# Side-chain substitutions in a minibinder for a rhodanese-related sulfurtransferase

The target was a rhodanese-related sulfurtransferase from Candidatus Nanohaloarchaeota, or possibly one domain of it: MDTITTEELQQLKDSGKPFRLVDVLSIDHFQEEHIQGAVNLPLSDIASEAMDRFDMNDEIIVYCKDKECSASPKAAAKLESIGFQNVKDYEEGLKGWKNAGKPTES

The starting binder was a miniprotein of 93 residues: QHMKFSKEKFKGAAKKDLDKAQKKYDKAKSPDKKMKAPMKLFVKQEKNGTKIMLAIAKFLLANMERLAKNNPKDKKNYEYYANLYRRHVKELQ

The two are predicted to dock like this:
Amino acid sequence: MDTITTEELQQLKDSGKPFRLVDVLSIDHFQEEHIQGAVNLPLSDIASEAMDRFDMNDEIIVYCKDKECSASPKAAAKLESIGFQNVKDYEEGLKGWKNAGKPTES
Amino acid sequence: QHMKFSKEKFKGAAKKDLDKAQKKYDKAKSPDKKMKAPMKLFVKQEKNGTKIMLAIAKFLLANMERLAKNNPKDKKNYEYYANLYRRHVKELQ
């Protein structure tokens, strides 16, 4: 399972390279607050929706609430089992992003 | 490069799903598009039992192995999916 740090995620956002930042919690959690530029795809919907929303070669970074949240490593594993080739887990999640003083949106 | 699901052992909704995936596979013009419907059907069958998942995984594996052999420029991509479905076949047996 590949992971990405807060600094690496910031560098990726700064680079202008295309990637998919995916909040894997419920729509309610996403609407309350999410990392700037994220889209929502709940873990429970990955099997039915991921292949329609993303290309198999897209750079995909999944995250959830914090390091103790298991939804993002499960989402990463599910995406990999479907065949997505470039998946990383941002383990520090929304909490780690906010603790680093980084922007969120609603 | 026309491959067929082995469908004779399936009935009802399972056979209809395989027929639909076969039809989409036959109509699509690029290898990536041809494999999309079988891959989506494989994921969809997770709760419907390992027998149909195994049949689809074997179909996908054979296709990816043949594509890797016949398309040297894209061999890495097709080998990636051959390895993926080889693992799924092993898990489902």

The site comprised two helical stretches of the target and an adjoining loop. From binder helix 2, Met39 and Lys40 lay against target Met51, and Val43 against target Ala47 and Ile82. Salt bridges joined binder Lys40 to target Asp52 and binder Glu46 to target Lys78. From binder helix 4, Asn77, Tyr80 and Tyr81 engaged the target loop bearing Gly83 and Gln85, while Leu84 and His88 met target Ser81.

All structures and binding effects described here were computed rather than measured and, however credible, remain predictions.

(1) Arginine in place of binder Lys58 left predicted binding about the same. Neither side chain kept up a contact with the target from this position in helix 3, and the positive charge was conserved. The starting design remained the running best.

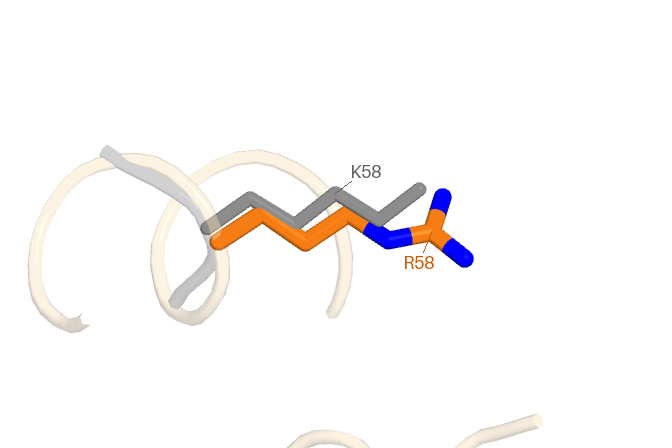
Arginine (orange) in place of Lys58 (gray), with target residues, elsewhere blue, too distant to be drawn. Only one of the repeated predictions is pictured each time, with dashes for its possible hydrogen bonds; some don't hold up in repeat predictions, and the text doesn't count them.

(2) Methionine in place of binder Val43 was computed to be unfavorable. Valine had fitted against target Ala47 and Ile82, whereas the variant could not be placed on the target with confidence. Since both residues are hydrophobic, the longer chain may have been a poor match for the space.

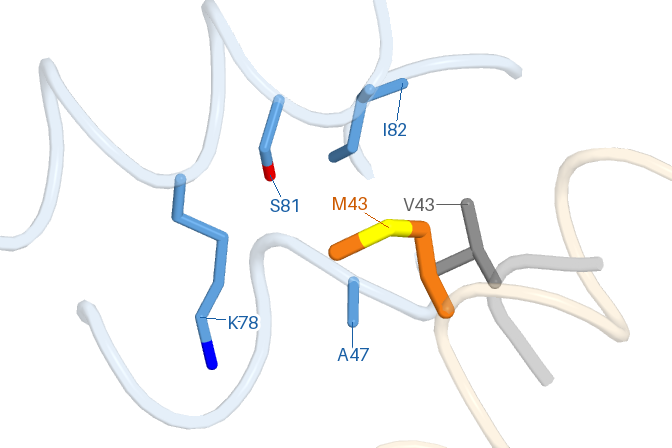
Methionine in place of Val43, with target Ala47, Lys78, Ser81 and Ile82.

(3) With histidine in place of binder Glu46, the modelled interface fared much as before. The salt bridge to target Lys78 disappeared, and histidine only grazed target Ala47. The ion pair thus seemed dispensable, at least with this replacement, but the running best kept glutamate.

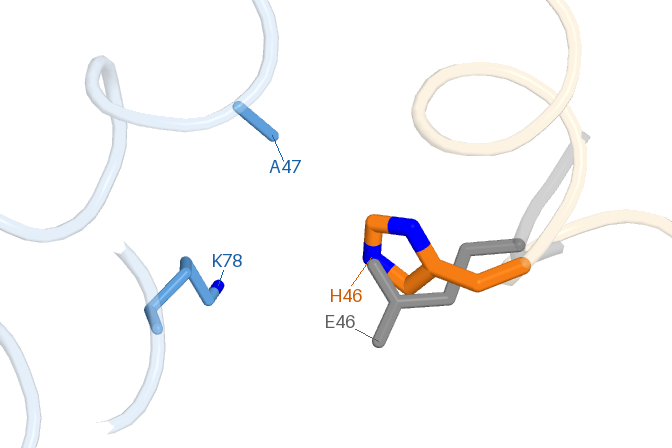
Histidine in place of Glu46, with target Ala47 and Lys78.

(4) Valine in place of binder Glu46 gave a predicted loss. It could not form the salt bridge to target Lys78, and no reliable binding arrangement emerged. Because histidine had been tolerated, the missing charge was an incomplete explanation; a short, branched, nonpolar residue may also have suited this helical position poorly.

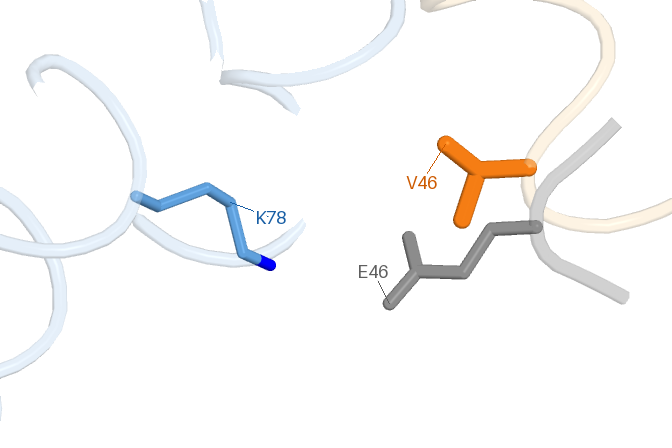
Valine in place of Glu46, with target Lys78.

(5) With arginine in place of binder Glu46, the modelled interface deteriorated. A positive group replaced the acidic partner of target Lys78, and the binder's placement became uncertain. Repulsion between like charges was a plausible cause, one that the largely neutral histidine would have escaped.

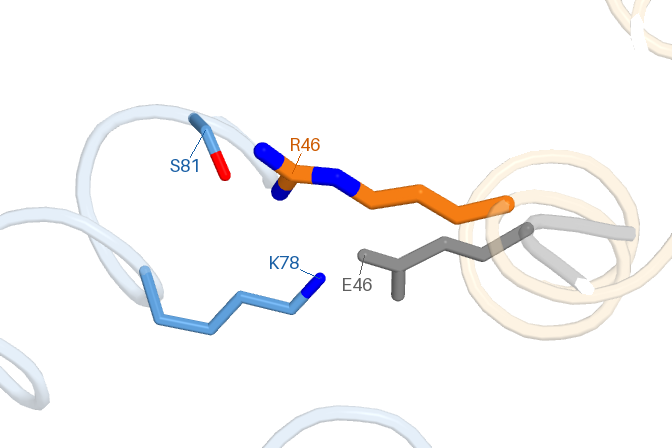
Arginine in place of Glu46, superimposed on the earlier design's pose, with target Lys78 and Ser81.

(6) Aspartate in place of binder Ala14 produced a large predicted gain, and the variant became the running best. This loop position had no persistent contact with the target before or after. Elsewhere, binder Lys36 acquired hydrogen bonds to the backbone of target Met51 and Phe54, and a salt bridge to target Asp55. The effect was presumably indirect, perhaps arising through the binder's conformation or its seating on the target.

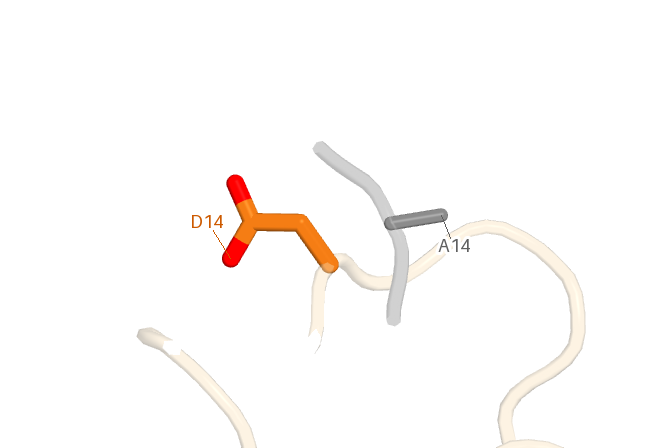
Aspartate in place of Ala14, with the old binder superimposed on the new pose and no target residue near enough to draw.

(7) Glutamate in place of binder Lys51 was computed to be favorable and joined Asp14 in the running best. Neither residue at this helix 3 position engaged the target steadily. Binder Lys36 lost its new hydrogen bonds and salt bridge, which cast doubt on their importance to the preceding gain. The contacts did not explain the benefit of this charge reversal.

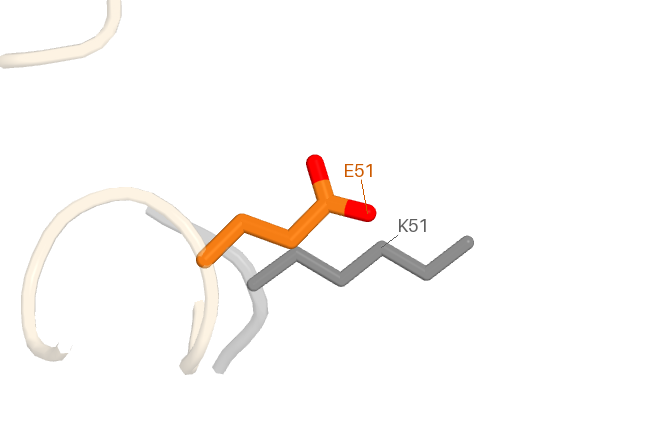
Glutamate in place of binder Lys51, with no target residue near enough to draw.

(8) Asparagine in place of binder Glu46 brought a large predicted loss against the running best. Where glutamate had paired with target Lys78, the shorter, uncharged amide yielded no dependable model of the complex. Polarity alone was apparently insufficient, and reach or helix stability, to which asparagine contributes poorly, may have mattered.

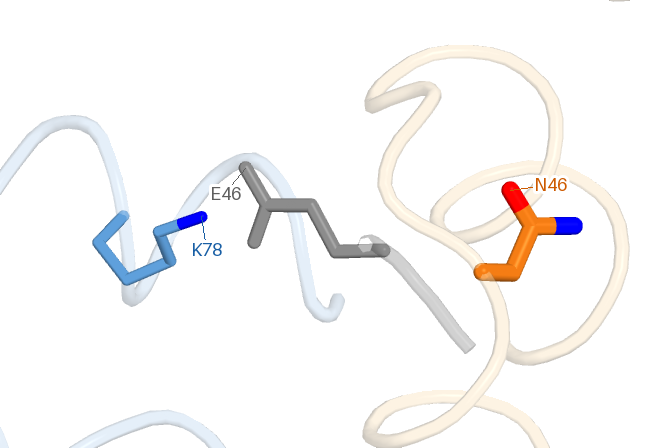
Asparagine in place of Glu46, with target Lys78.

(9) Leucine in place of binder Lys40 was computed to be unfavorable. It preserved the packing against target Met51 but gave up the salt bridge to target Asp52. Lysine probably suited this position because it offered both a hydrocarbon stem to the methionine and a charged tip to the aspartate.

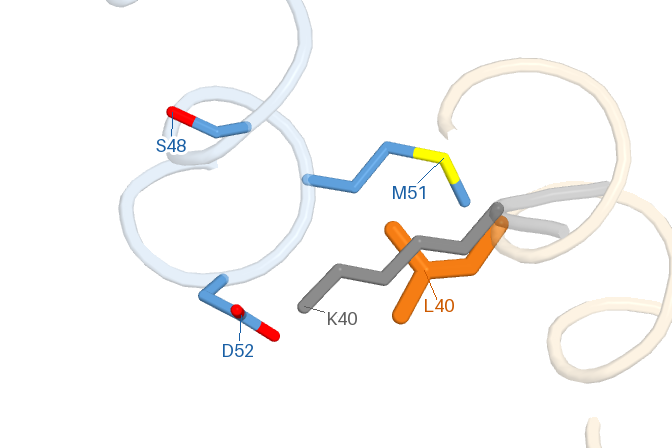
Leucine in place of Lys40, with target Ser48, Met51 and Asp52.

(10) With leucine in place of binder Val43, the modelled interface deteriorated sharply. Leucine still rested on target Ile82 but lost valine's contact with target Ala47. Together with the methionine variant, this suggested a spot that required a compact shape and did not reward extra hydrophobic bulk.

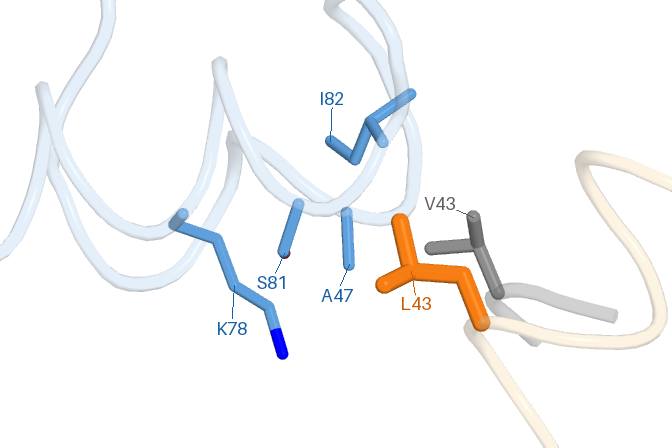
Leucine in place of Val43, with target Ala47, Lys78, Ser81 and Ile82.

(11) Histidine in place of binder Lys24 was computed to be roughly neutral and was not carried forward. The lysine, in helix 1, had merely brushed target Asp52, and histidine made no lasting contact. There was probably little at this position to lose.

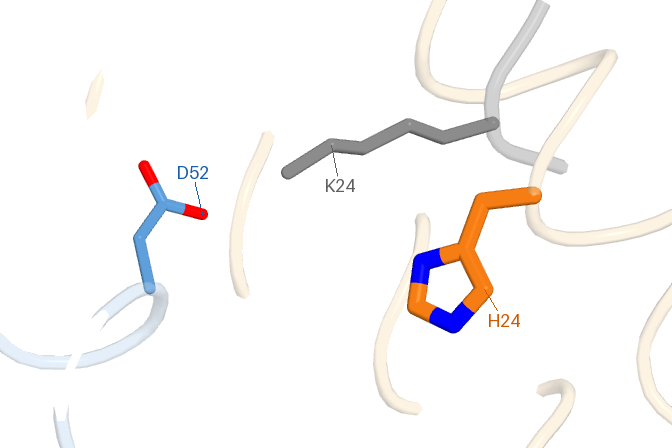
Histidine in place of Lys24, with target Asp52.

(12) Valine in place of binder Met39 led to a large predicted loss. Both residues lay against target Met51, so the identity of the partner did not account for the result. The long, flexible methionine may have covered that surface more closely, and valine is also less suited to a helix.

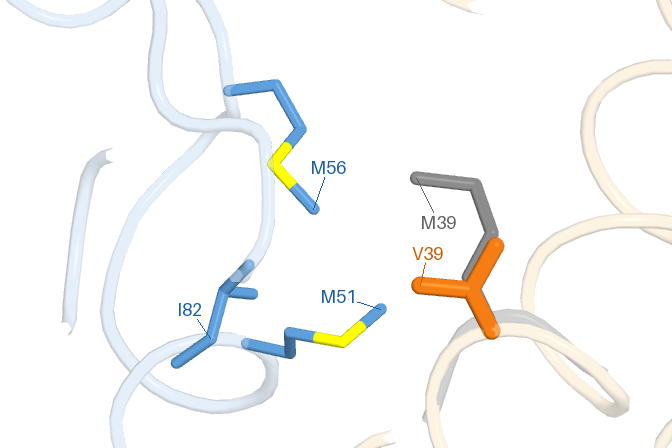
Valine in place of Met39, with target Met51, Met56 and Ile82.

(13) Lysine in place of binder His88 made little difference to predicted binding, and histidine was retained. Lysine kept the hydrogen bond to the backbone of target Ser81 and also bonded to its side chain, while the packing of binder residues 88 and 84 against that serine was lost. The added polar contact may have offset the lost packing.

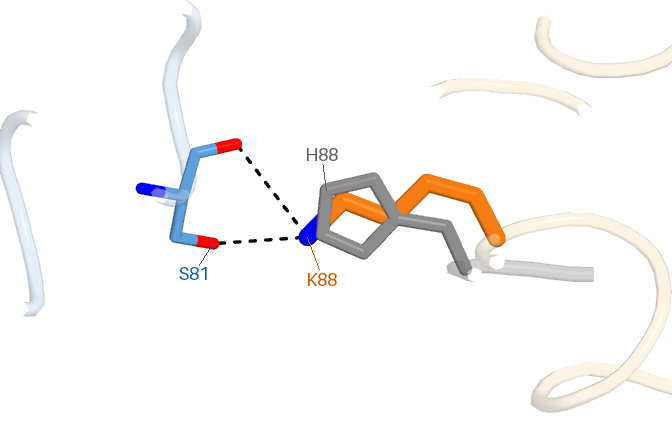
Lysine in place of His88, with target Ser81.

(14) Lysine in place of binder Tyr80 was computed to be strongly unfavorable. The aromatic ring had lain against target Gln85, which lysine scarcely touched, and the hydrogen bonds from binder Asn77 and Tyr81 to that glutamine vanished as well. The ring may therefore have held the glutamine where its other partners could reach it.

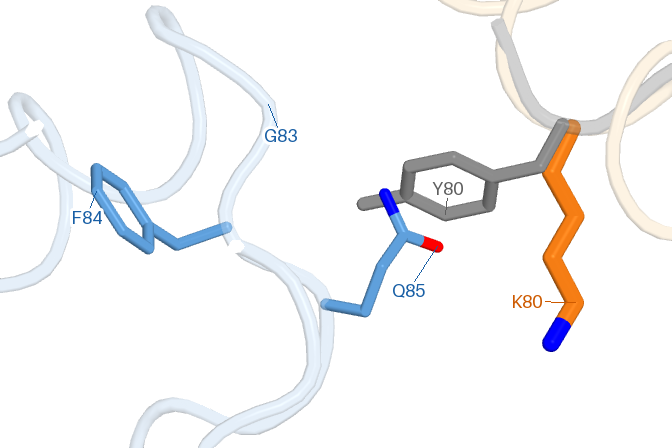
Lysine in place of Tyr80, with target Gly83, Phe84 and Gln85.

(15) With proline in place of binder Lys40, the modelled interface deteriorated severely. Lysine had engaged target Met51 and Asp52, but this variant had no well-defined binding mode. Like leucine, proline could not supply the salt bridge. It also lacks a backbone amide hydrogen and probably disturbed helix 2, which would fit the greater loss.

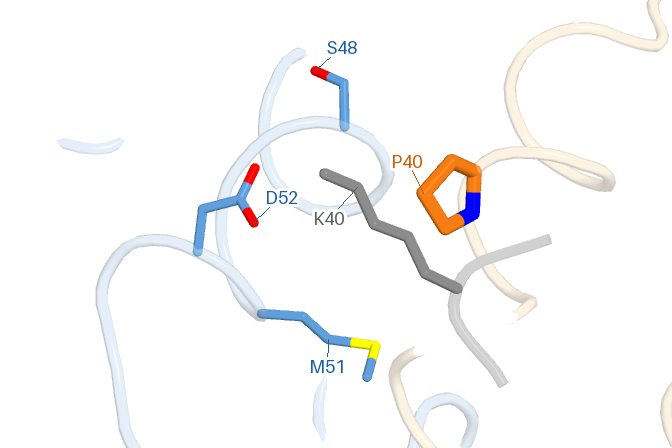
Proline in place of Lys40, superimposed on the earlier design's pose, with target Ser48, Met51 and Asp52.

(16) Isoleucine in place of binder Lys36 resulted in a large predicted loss. Even without its earlier polar contacts, lysine lay against target Met51 in the running best, whereas isoleucine hardly reached it. Length and flexibility appeared to count for more here than hydrophobicity.

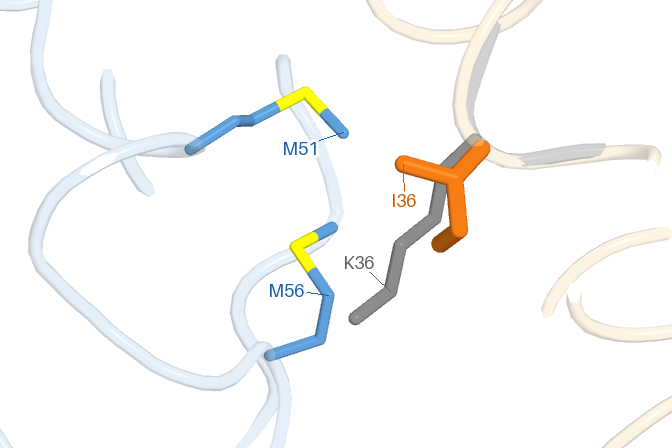
Isoleucine in place of Lys36, with target Met51 and Met56.

The best design overall was variant 7, with aspartate in place of binder Ala14 and glutamate in place of binder Lys51: QHMKFSKEKFKGADKKDLDKAQKKYDKAKSPDKKMKAPMKLFVKQEKNGTEIMLAIAKFLLANMERLAKNNPKDKKNYEYYANLYRRHVKELQ

It showed a large predicted gain over the start, and its interface was modelled with confidence.

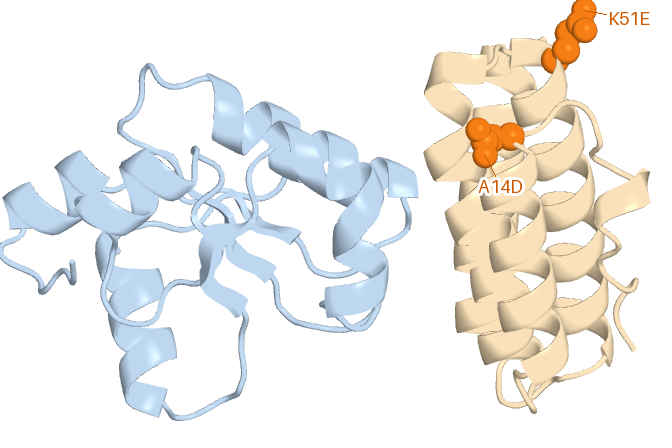
The final complex, with the target pale blue, the binder pale orange, and the substituted side chains Asp14 and Glu51 as orange spheres.

The predictions favored a binder whose helix 2 matched the target in both shape and charge. Target Met51 was best served by long, flexible side chains at binder positions 36, 39 and 40, with Lys40 also pairing with target Asp52. Target Ala47 and Ile82 called for the compact binder Val43. Opposite target Lys78, binder position 46 accepted glutamate or histidine. On helix 4, the predictions favored aromatic Tyr80 against target Gln85, supported by hydrogen bonds from binder Asn77 and Tyr81, and a donor at position 88, histidine or lysine, for the backbone of target Ser81. Acidic residues at binder positions 14 and 51 helped from outside the interface, for reasons that remained uncertain.

The changes to avoid in the binder, on these predictions, were shorter branched residues at 36 and 39, leucine or proline at 40, larger hydrophobic residues at 43, valine, asparagine or arginine at 46, and lysine in place of the aromatic ring at 80.